# Antibody variants against lamprey interleukin-17D-like protein

The antibody covers a surface of strands and flanking loops on the interleukin-17D-like protein of lampreys (Petromyzontidae), where acidic side chains lie among exposed aromatic rings and a methionine.

Target sequence: MRSQQLVLLLAVLHGSCDAAWDSPGKHRGGACAEPSDNKLRMQLRKLGPMIAPGIGGSRESSLLVDGTEDVQRRSCPSGATGGKGKDIKDRSVSPWSFTVNQDSLRYPRRIKEAYCLCDGCLLGHDGQEERSVMSEPFFTSILVLRRTKRCHHGRYVYKPDLETIALFCTCSAQQRS

Starting antibody Fv: VH: QVQLQESGPGLVKPSETLSLTCTVSGFSVDRDSWHWVRQAPGKGLEWLGVIKPSGSTEYNTPFTSRLTISVDTSKNQFSLKLSSVTAADTAVYYCAKEFQKAFDHWGQGTLVTVSS VL: EIVLTQSPDFQSVTPKEKVTITCRASQSVRSYLHWYQQKPDQSPKLLIKHGAFRASGIPSRFSGSGSGTDFTLTINSLEAEDAATYYCQQSLEYPWTFGQGTKLEIK

Here is the predicted structure of the unmutated complex.
């Protein structure tokens, strides 16, 4: 389902982008600049309502990192302190926290992404880490804009692409051969 | 951004200890798992070991008696010591950062030659 | 210890063709298999994590599939800059291991 919608969207954008192609490697006297963040935001928002509702307007803030975002990496809360937090990410037997995924050739430039705090799951005695089960990230694809080498009217051309990010962690069985 | 840079002597005599340091910038060394990987000239990649945020280590089987990985949080560095080296230990040594059980950042690599 | 066996060891391929590289594990690694690209005199670069998920900034012509013991890296329309050695790596259990590598040349 999502693959068919993405293929259709990319086909439409390919047709539009090809009409405005500048020569790759053009530079020096015609250095290429970045489009404004507002222009890229508008470009991405147009695509979102067509194929991925829920990434509109103010929904951007749920994936973006502001300058005050806490990016401290945390250790596994195995033992007596496990499950003390208020959020599901802290109460899970496969707890997770967030880090910054940064890419200067992508819009958005900074996206928060989950990482698992433990290798196993907190299913052991007194919330101890049980390594016969595994914490593993649950990945999803989100729509982003990726900078191409093309330059049009002095600005880099961005095209839609998929970015894989982890949303949270889940506990799963170790052996499945 | 996270950057890793290996440093240490490029030449080590047989039977001596190979000592390397990885300097980490853009991230705190005590909050992640850090790995050493090596590659003999013309050969594939070989995982050596890891130091975890807890301070615990895991070493590849052939190296359990010779390898020590440690962290210096005051310098934001982690280190490798490999004792009793031979010519078979000649390789490019990489430090690497673990993220989601994969290696998302690597140092540039440093060649260590074991020769008299 | 989990042994990863890649196939082929070496392949010479015409640009714009599809390339398939396989990695077979001696026992299940579930989804804990990752692919790296290494160009001459460079550090490895993460391409695909957890069997199928492209790392940030990796072109869409790279894709991965598989789980358990059989994994595939596919390059859909080969570019000249894709000439490199490709490694699979498992992280299910220690010691973590790499495949022996697949060297890809562009003709």
């Amino acid at each position: 389902m999502r693959s068919q919608q993405l293929v259709l969207l990319l086909a439409v954008l390919h047709g539009s982008c090809d009409a405005a192609w500048d020569s790759p490697g053009k530079h020096r006297g015609g250095a290429c600049a970045e489009p404004s963040d507002n222009k890229l935001r508008m470009q991405l928002r147009k695509l979102g309502p067509m194929i991925a509702p829920g990434i509109g307007g103010s929904r951007e803030s749920s994936l973006l990192v502001d300058g005050t975002e806490d990016v401290q990496r945390r250790s596994c809360p195995s033992g007596a302190t496990g499950g003390k937090g208020k959020d599901i990410k802290d109460r899970s037997v496969s707890p997770w926290s967030f880090t910054v995924n940064q890419d200067s050739l992508r819009y958005p430039r900074r996206i928060k992404e989950a990482y698992c705090l433990c290798d196993g799951c907190l299913l052991g005695h007194d919330g101890q880490e049980e390594r016969s089960v595994m914490s593993e990230p649950f990945f999803t694809s989100i729509l982003v804009l990726r900078r191409t080498k093309r330059c049009h009217h002095g600005r880099y051309v961005y095209k839609p692409d998929l970015e894989t990010i982890a949303l949270f962690c889940t506990c799963s069985a170790q052996q499945r051969s | 951004q996270v950057q890793l840079q290996e440093s240490g002597p490029g030449l080590v005599k047989p039977s001596e200890t190979l000592s390397l340091t990885c300097t980490v910038s853009g991230f705190s060394v005590d909050r992640d798992s850090w790995h050493w990987v090596r590659q003999a000239p013309g050969k594939g990649l070989e995982w050596l070991g890891v130091i975890k945020p807890s301070g615990s280590t895991e070493y590849n089987t052939p190296f359990t008696s010779r390898l020590t990985i440690s962290v210096d949080t005051s310098k934001n560095q982690f280190s490798l010591k490999l004792s009793s080296v031979t010519a078979a230990d000649t390789a490019v040594y990489y430090c690497a950062k673990e993220f989601q059980k994969a290696f998302d950042h690597w140092g540039q690599g440093t060649l260590v030659t074991v020769s008299s | 210890e989990i042994v990863l066996t890649q196939s082929p060891d070496f392949q010479s391929v015409t640009p714009k063709e599809k390339v398939t590289i396989t990695c077979r594990a001696s026992q299940s690694v579930r989804s804990y298999l990752h692919w790296y690209q290494q160009k001459p005199d460079q550090s490895p670069k993460l391409l695909i994590k957890h069997g199928a998920f492209r790392a940030s900034g990796i072109p869409s012509r790279f894709s991965g599939s598989g789980s358990g013991t059989d994994f595939t890296l596919t390059i859909n329309s080969l570019e000249a800059e894709d000439a490199a050695t490709y490694y699979c790596q498992q992280s299910l259990e220690y010691p973590w291991t790499f495949g022996q590598g697949t060297k890809l040349e562009i003709k």

All structures and binding outcomes here are computed, not measured. Numbering is sequential along each chain, and residues without a heavy-chain or light-chain label are the target's. Each variant is built on and compared with the reference, the best design so far.

1. What follows from changing heavy-chain glutamate 98 to tyrosine and glutamine 100 to leucine in CDR-H3? The glutamate has no steady contact; the glutamine hydrogen-bonds to Glu113 and the Ala114 backbone and touches Phe139. Result: The variant ranks far lower, with no reliable pose. Leucine's inability to form those hydrogen bonds may contribute.

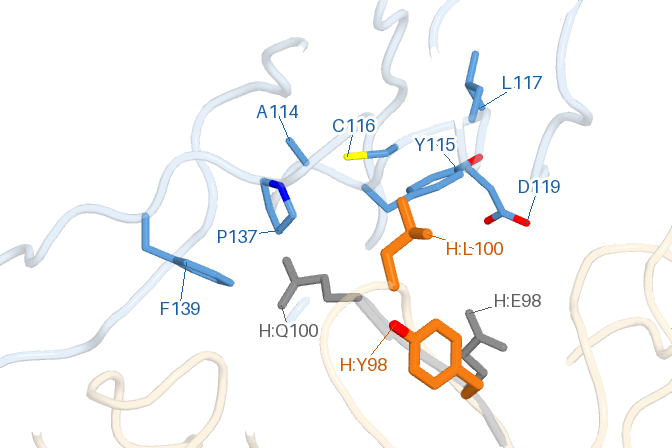
Heavy-chain glutamine 100 to leucine and glutamate 98 to tyrosine, overlaid on the reference pose, with old side chains gray, new ones orange and target residues, including Ala114 and Phe139, blue. The close-ups each come from a single predicted structure, whose polar contacts are dashed; the text goes by what most predictions agree on, which may be fewer bonds.

2. What about heavy-chain phenylalanine 27 to methionine with light-chain serine 28 to glutamate, arginine 30 to leucine and arginine 54 to histidine? Only light-chain Arg30, in CDR-L1, is much engaged, forming a salt bridge with Glu136 and hydrogen bonds to Ser172 and the Ala173 backbone. Result: The modelled interaction gets far weaker, and the pose is uncertain. Removing positive charge may suit this acidic surface poorly.

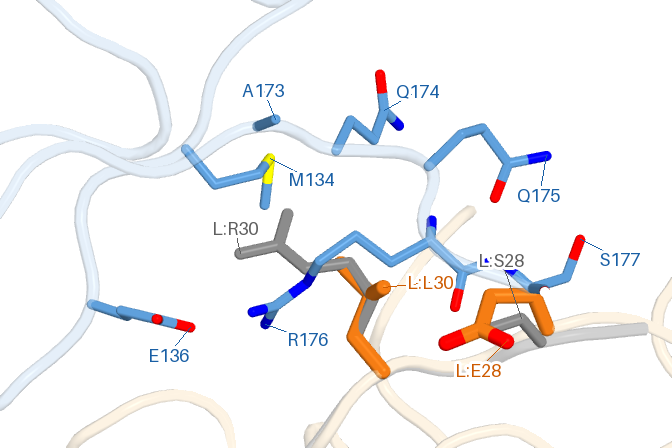
Light-chain arginine 30 to leucine and serine 28 to glutamate, overlaid near Glu136 and Gln175.

3. How do heavy-chain lysine 101 to histidine and light-chain arginine 54 to tyrosine fare? The lysine forms a salt bridge with Asp119; the arginine grazes Leu162 and Thr164. Result: They rank far lower, without a dependable pose. Histidine, mostly uncharged, probably cannot sustain the bridge.

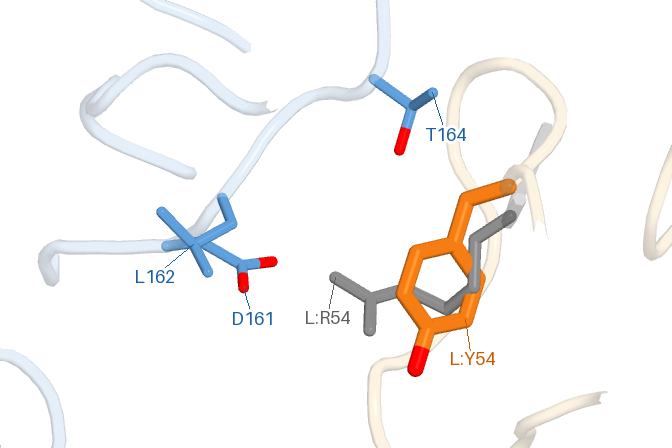
Light-chain arginine 54 to tyrosine, overlaid near Leu162 and Thr164.

4. What happens with heavy-chain aspartate 32 to tyrosine and lysine 97 to arginine? The aspartate brushes Arg73; the lysine has no lasting contact. Result: The variant ranks far lower and cannot be placed confidently. The old contacts do not explain why.

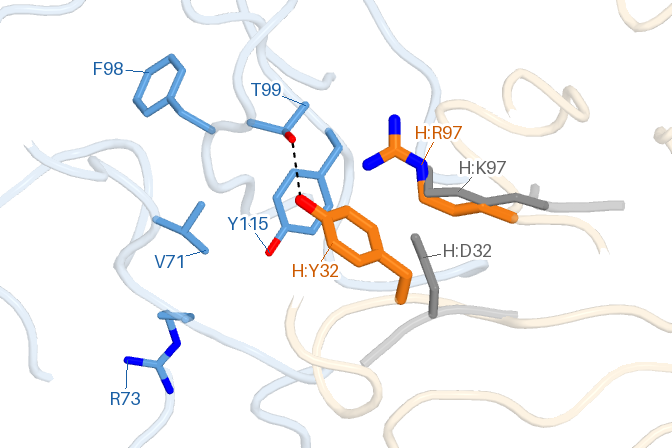
Heavy-chain aspartate 32 to tyrosine and lysine 97 to arginine, with Arg73 and Tyr115.

5. What comes of heavy-chain glutamine 100 to asparagine with light-chain phenylalanine 53 to tyrosine? The glutamine contacts Glu113, Ala114 and Phe139; the phenylalanine, in CDR-L2, rests against Phe139 and Thr164. Result: This variant ranks higher and becomes the reference. Asparagine keeps the Ala114 backbone bond and now lies against Tyr115 and Pro137, while tyrosine preserves the ring's contacts. Light-chain Lys49 gains a hydrogen bond to the Thr164 backbone. The shorter amide may fit better, though either mutation could be responsible.

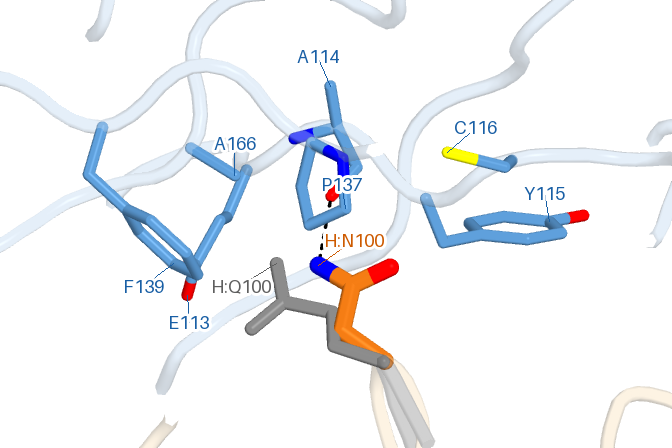
Heavy-chain glutamine 100 to asparagine, with Ala114, Tyr115 and Pro137.

6. What does heavy-chain phenylalanine 99 to isoleucine do alone? This CDR-H3 ring lies against Thr99, Glu113 and Tyr115. Result: The rank is about unchanged, and the reference stays. Isoleucine trades Tyr115 for Asn101, and other heavy-chain residues reach Thr99, Val100 and Gln102, perhaps compensating for the ring.

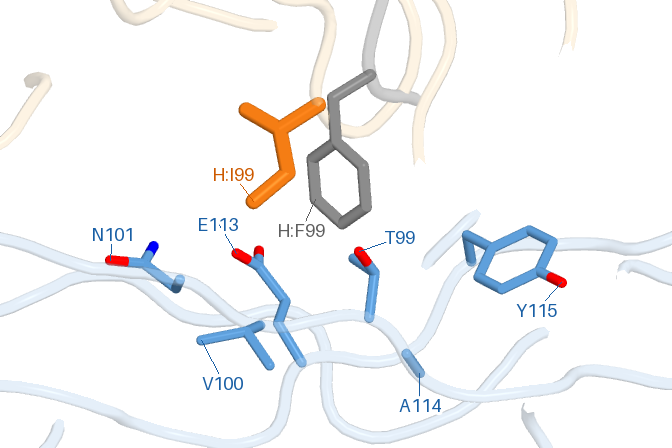
Heavy-chain phenylalanine 99 to isoleucine, with Thr99, Asn101 and Glu113.

7. And heavy-chain phenylalanine 99 to arginine with light-chain serine 56 to isoleucine? These replace the same ring and a CDR-L2 serine hydrogen-bonded to Asp103, Arg146 and Glu163. Result: The modelled interaction gets far weaker, with no trustworthy pose. A charge may suit the ring's site poorly, or a hydrocarbon the serine's polar surroundings.

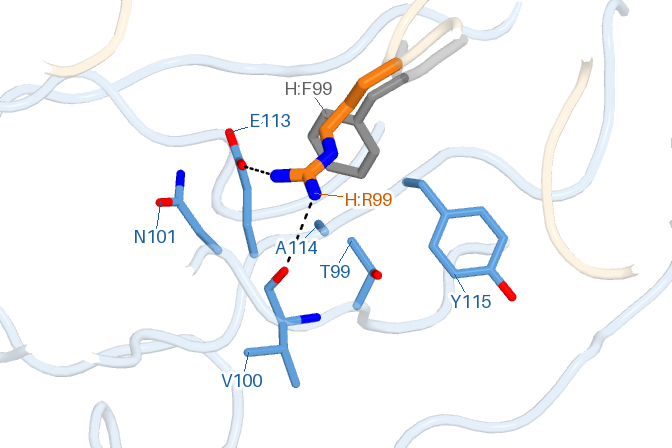
Heavy-chain phenylalanine 99 to arginine, with Thr99, Glu113 and Tyr115.

8. How do heavy-chain arginine 31 to glutamate, phenylalanine 99 to leucine and asparagine 100 to leucine combine with light-chain arginine 30 to leucine? Heavy-chain Arg31, in CDR-H1, pairs with Glu69 and bonds to the Asp70 and Phe98 backbones; the others' partners include Tyr115, Ala114 and Glu136, respectively. Result: The variant ranks lower. The pose shifts, the glutamate finds no steady partner, and the leucines offer only packing. Lost salt bridges and hydrogen bonds are a plausible cause.

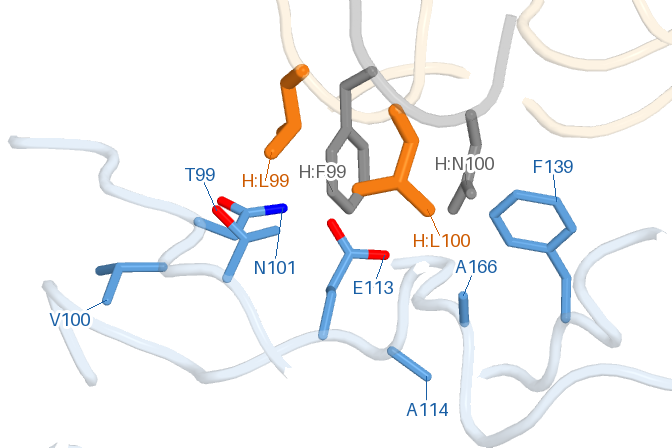
Heavy-chain asparagine 100 to leucine and phenylalanine 99 to leucine, with Asn101, Glu113 and Phe139.

9. What if heavy-chain serine 33 to tyrosine accompanies heavy-chain arginine 31 to glutamate and asparagine 100 to leucine, plus light-chain arginine 30 to leucine? The serine has no steady contact; the others hold Glu69, Ala114 and Glu136. Result: This combination ranks far lower. Tyrosine meets Arg73 and the leucines find hydrophobic partners, but packing apparently cannot replace the missing polar bonds.

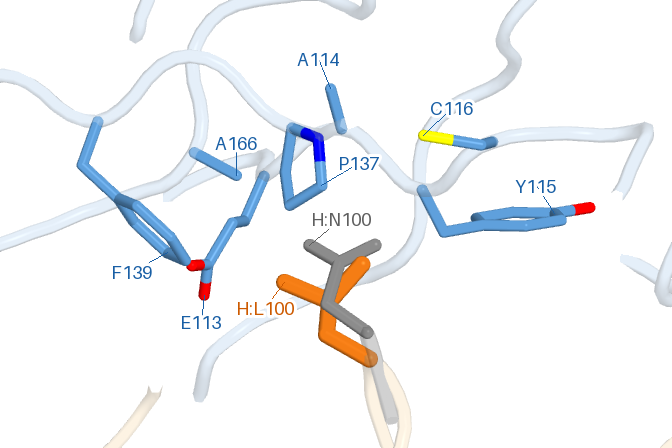
Heavy-chain asparagine 100 to leucine, with Tyr115, Pro137 and Phe139.

10. What about heavy-chain arginine 31 to tyrosine and lysine 101 to asparagine, with light-chain arginine 30 to histidine and tyrosine 32 to histidine? The basic residues pair with Glu69, Asp119 and Glu136; light-chain Tyr32 lies on Met134 and Glu136 and bonds to the Ser135 backbone. Result: The modelled interaction gets weaker. Heavy-chain Tyr31 touches Val71 and Gln72, and light-chain His30 hydrogen-bonds to Glu136, but the other replacements make little contact. Losing the salt bridges probably contributes.

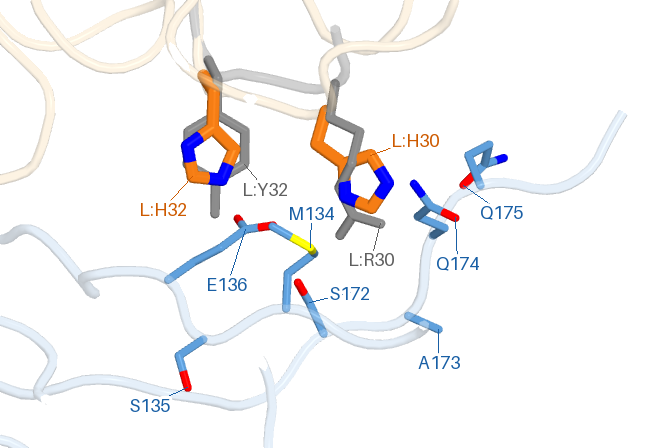
Light-chain arginine 30 to histidine and tyrosine 32 to histidine, with Met134 and Glu136.

11. Where does heavy-chain arginine 31 to glutamate rank with light-chain lysine 49 to tyrosine? The arginine pairs with Glu69; the framework lysine pairs with Glu113 and contacts Phe139 and Thr164. Result: It ranks far lower, with the pose unresolved. Both mutations remove positive charge facing a target glutamate, a likely cost.

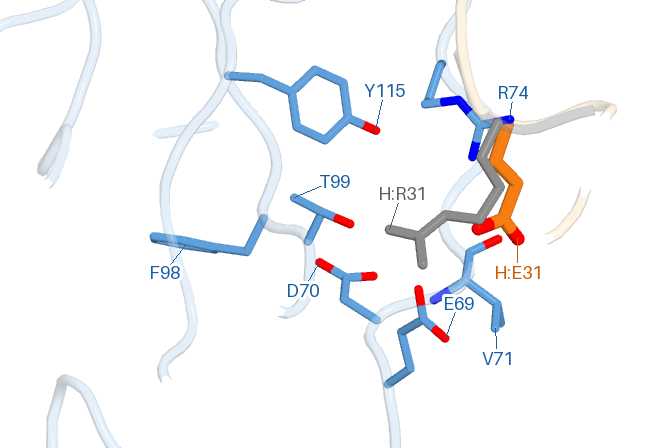
Heavy-chain arginine 31 to glutamate, overlaid near Glu69 and Asp70.

12. What follows from heavy-chain phenylalanine 99 to asparagine and light-chain tyrosine 53 to tryptophan? The former ring touches Thr99, Glu113 and Tyr115, the latter Phe139 and Thr164. Result: The modelled interaction gets far weaker. The new asparagine hydrogen-bonds to Glu113 and tryptophan adds Thr140, but heavy-chain positions 99 and 100 both lose Tyr115. Lost packing or tryptophan's bulk may outweigh the gains.

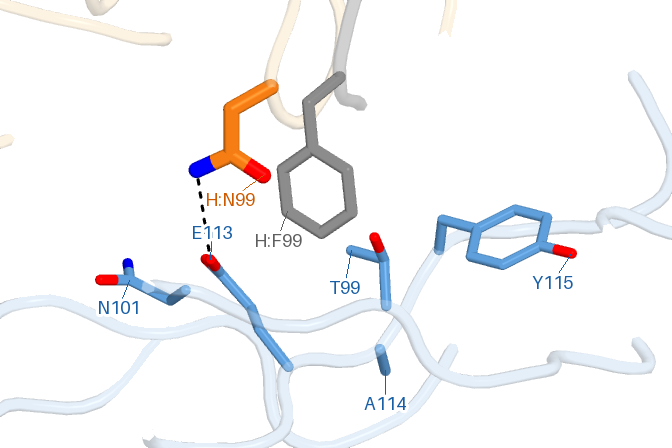
Heavy-chain phenylalanine 99 to asparagine, with Glu113 and Tyr115.

13. How do the heavy-chain mutations arginine 31 to glutamate, aspartate 32 to tyrosine, phenylalanine 99 to tyrosine and asparagine 100 to isoleucine fare together? The aspartate lacks a steady partner; the others' contacts include Glu69, Tyr115 and Ala114. Result: They rank far lower, and no convincing pose emerges. Charge reversal and loss of the backbone-bonding amide are possible causes.

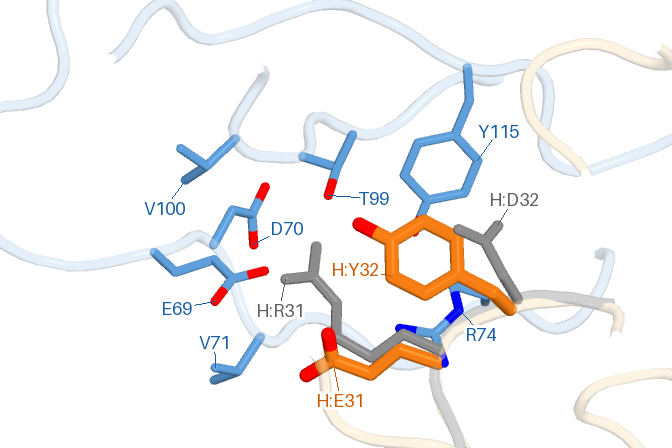
Heavy-chain arginine 31 to glutamate and aspartate 32 to tyrosine, overlaid near Glu69 and Tyr115.

14. What does light-chain tyrosine 32 to alanine do alone? This CDR-L1 tyrosine covers Met134 and Glu136 and bonds to the Ser135 backbone. Result: The variant ranks about level, so the reference stays. Alanine only skims Met134, while light-chain Arg30 loses its bonds to Glu136 and Ser172 and gains one to the Ser132 backbone. The lost contacts seem dispensable here.

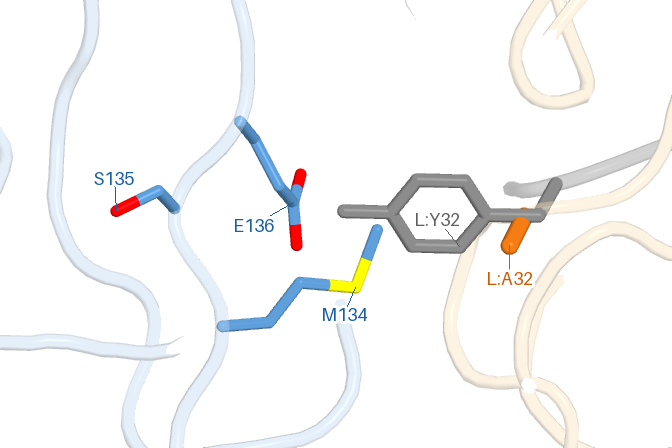
Light-chain tyrosine 32 to alanine, with Met134, Ser135 and Glu136.

15. And heavy-chain aspartate 32 to glutamine alone? This CDR-H1 aspartate has no lasting target contact. Result: The modelled interaction gets stronger, making this variant the reference. Glutamine merely brushes Tyr115, so contacts explain little. Shedding negative charge may help, but cannot guarantee a gain: tyrosine here, alongside other mutations, ranks far lower.

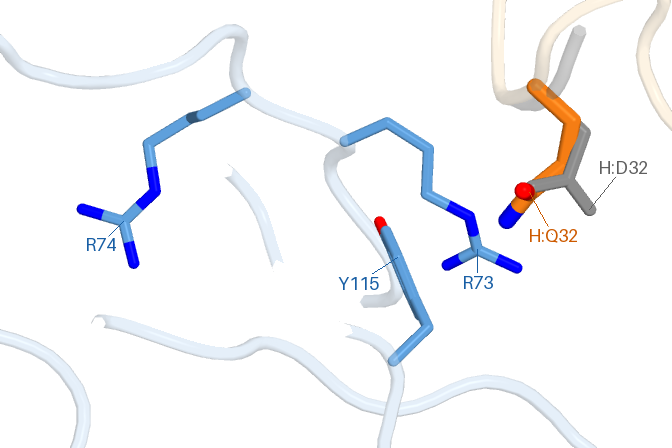
Heavy-chain aspartate 32 to glutamine, with Arg73, Arg74 and Tyr115.

16. What comes of heavy-chain serine 33 to tyrosine with light-chain arginine 30 to serine, tyrosine 32 to arginine and serine 56 to arginine? The heavy-chain serine has no steady contact; the light-chain residues' bonding partners include Glu136, Ser135 and Asp103, respectively. Result: The variant ranks higher and becomes the reference. Heavy-chain Tyr33 rests on Arg73. Light-chain Ser30 and Arg32 both touch Met134 and bond to the Gln175 and Ser135 backbones, respectively. Light-chain Arg56 forms a salt bridge with Asp103, though close to the like-charged Arg146. Together these contacts may outweigh the lost bridges to Glu136 and Glu113; no single mutation can be credited.

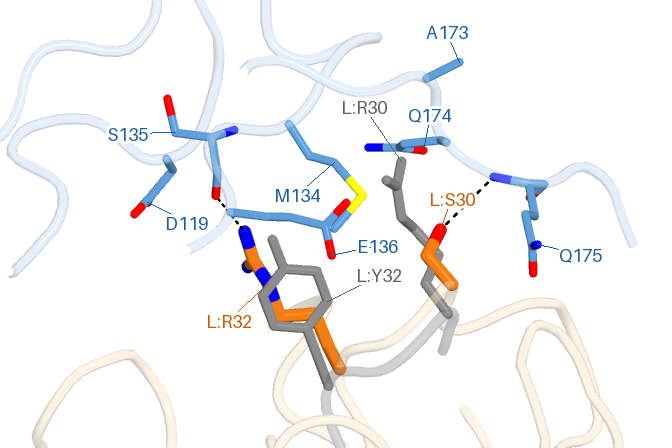
Light-chain arginine 30 to serine and tyrosine 32 to arginine, with Met134, Ser135 and Gln175.

Variant 16, which also carries the mutations of variants 5 and 15, is the best overall. It ranks far higher than the start, with a confidently predicted interface.

Final sequence: VH: QVQLQESGPGLVKPSETLSLTCTVSGFSVDRQYWHWVRQAPGKGLEWLGVIKPSGSTEYNTPFTSRLTISVDTSKNQFSLKLSSVTAADTAVYYCAKEFNKAFDHWGQGTLVTVSS VL: EIVLTQSPDFQSVTPKEKVTITCRASQSVSSRLHWYQQKPDQSPKLLIKHGAYRARGIPSRFSGSGSGTDFTLTINSLEAEDAATYYCQQSLEYPWTFGQGTKLEIK

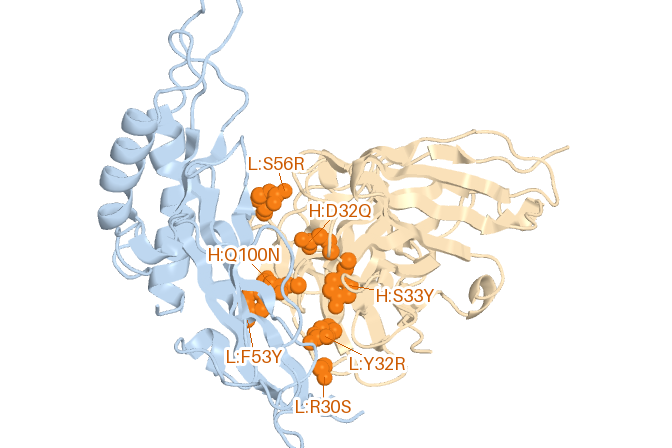
The final complex, with the target pale blue, the binder pale orange and side chains that differ from the start as orange spheres.

The predictions favor a CDR-H3 with a hydrophobic phenylalanine or isoleucine at heavy-chain 99, asparagine at heavy-chain 100 bonding to the Ala114 and Cys116 backbones, and lysine at heavy-chain 101 facing Asp119. Beside it, light-chain Lys49, His50 and Tyr53 cover Phe139. At the edges, they favor arginine at heavy-chain 31, glutamine at heavy-chain 32 and polar side chains at light-chain 30 and 56, while light-chain 32 needs no ring.

They disfavor adding negative charge near the target's acidic residues, and replacing hydrogen-bonding side chains with aliphatic ones at heavy-chain 100 or light-chain 30 and 56. Most of these preferences are inferred from combined mutations and remain tentative for any one position.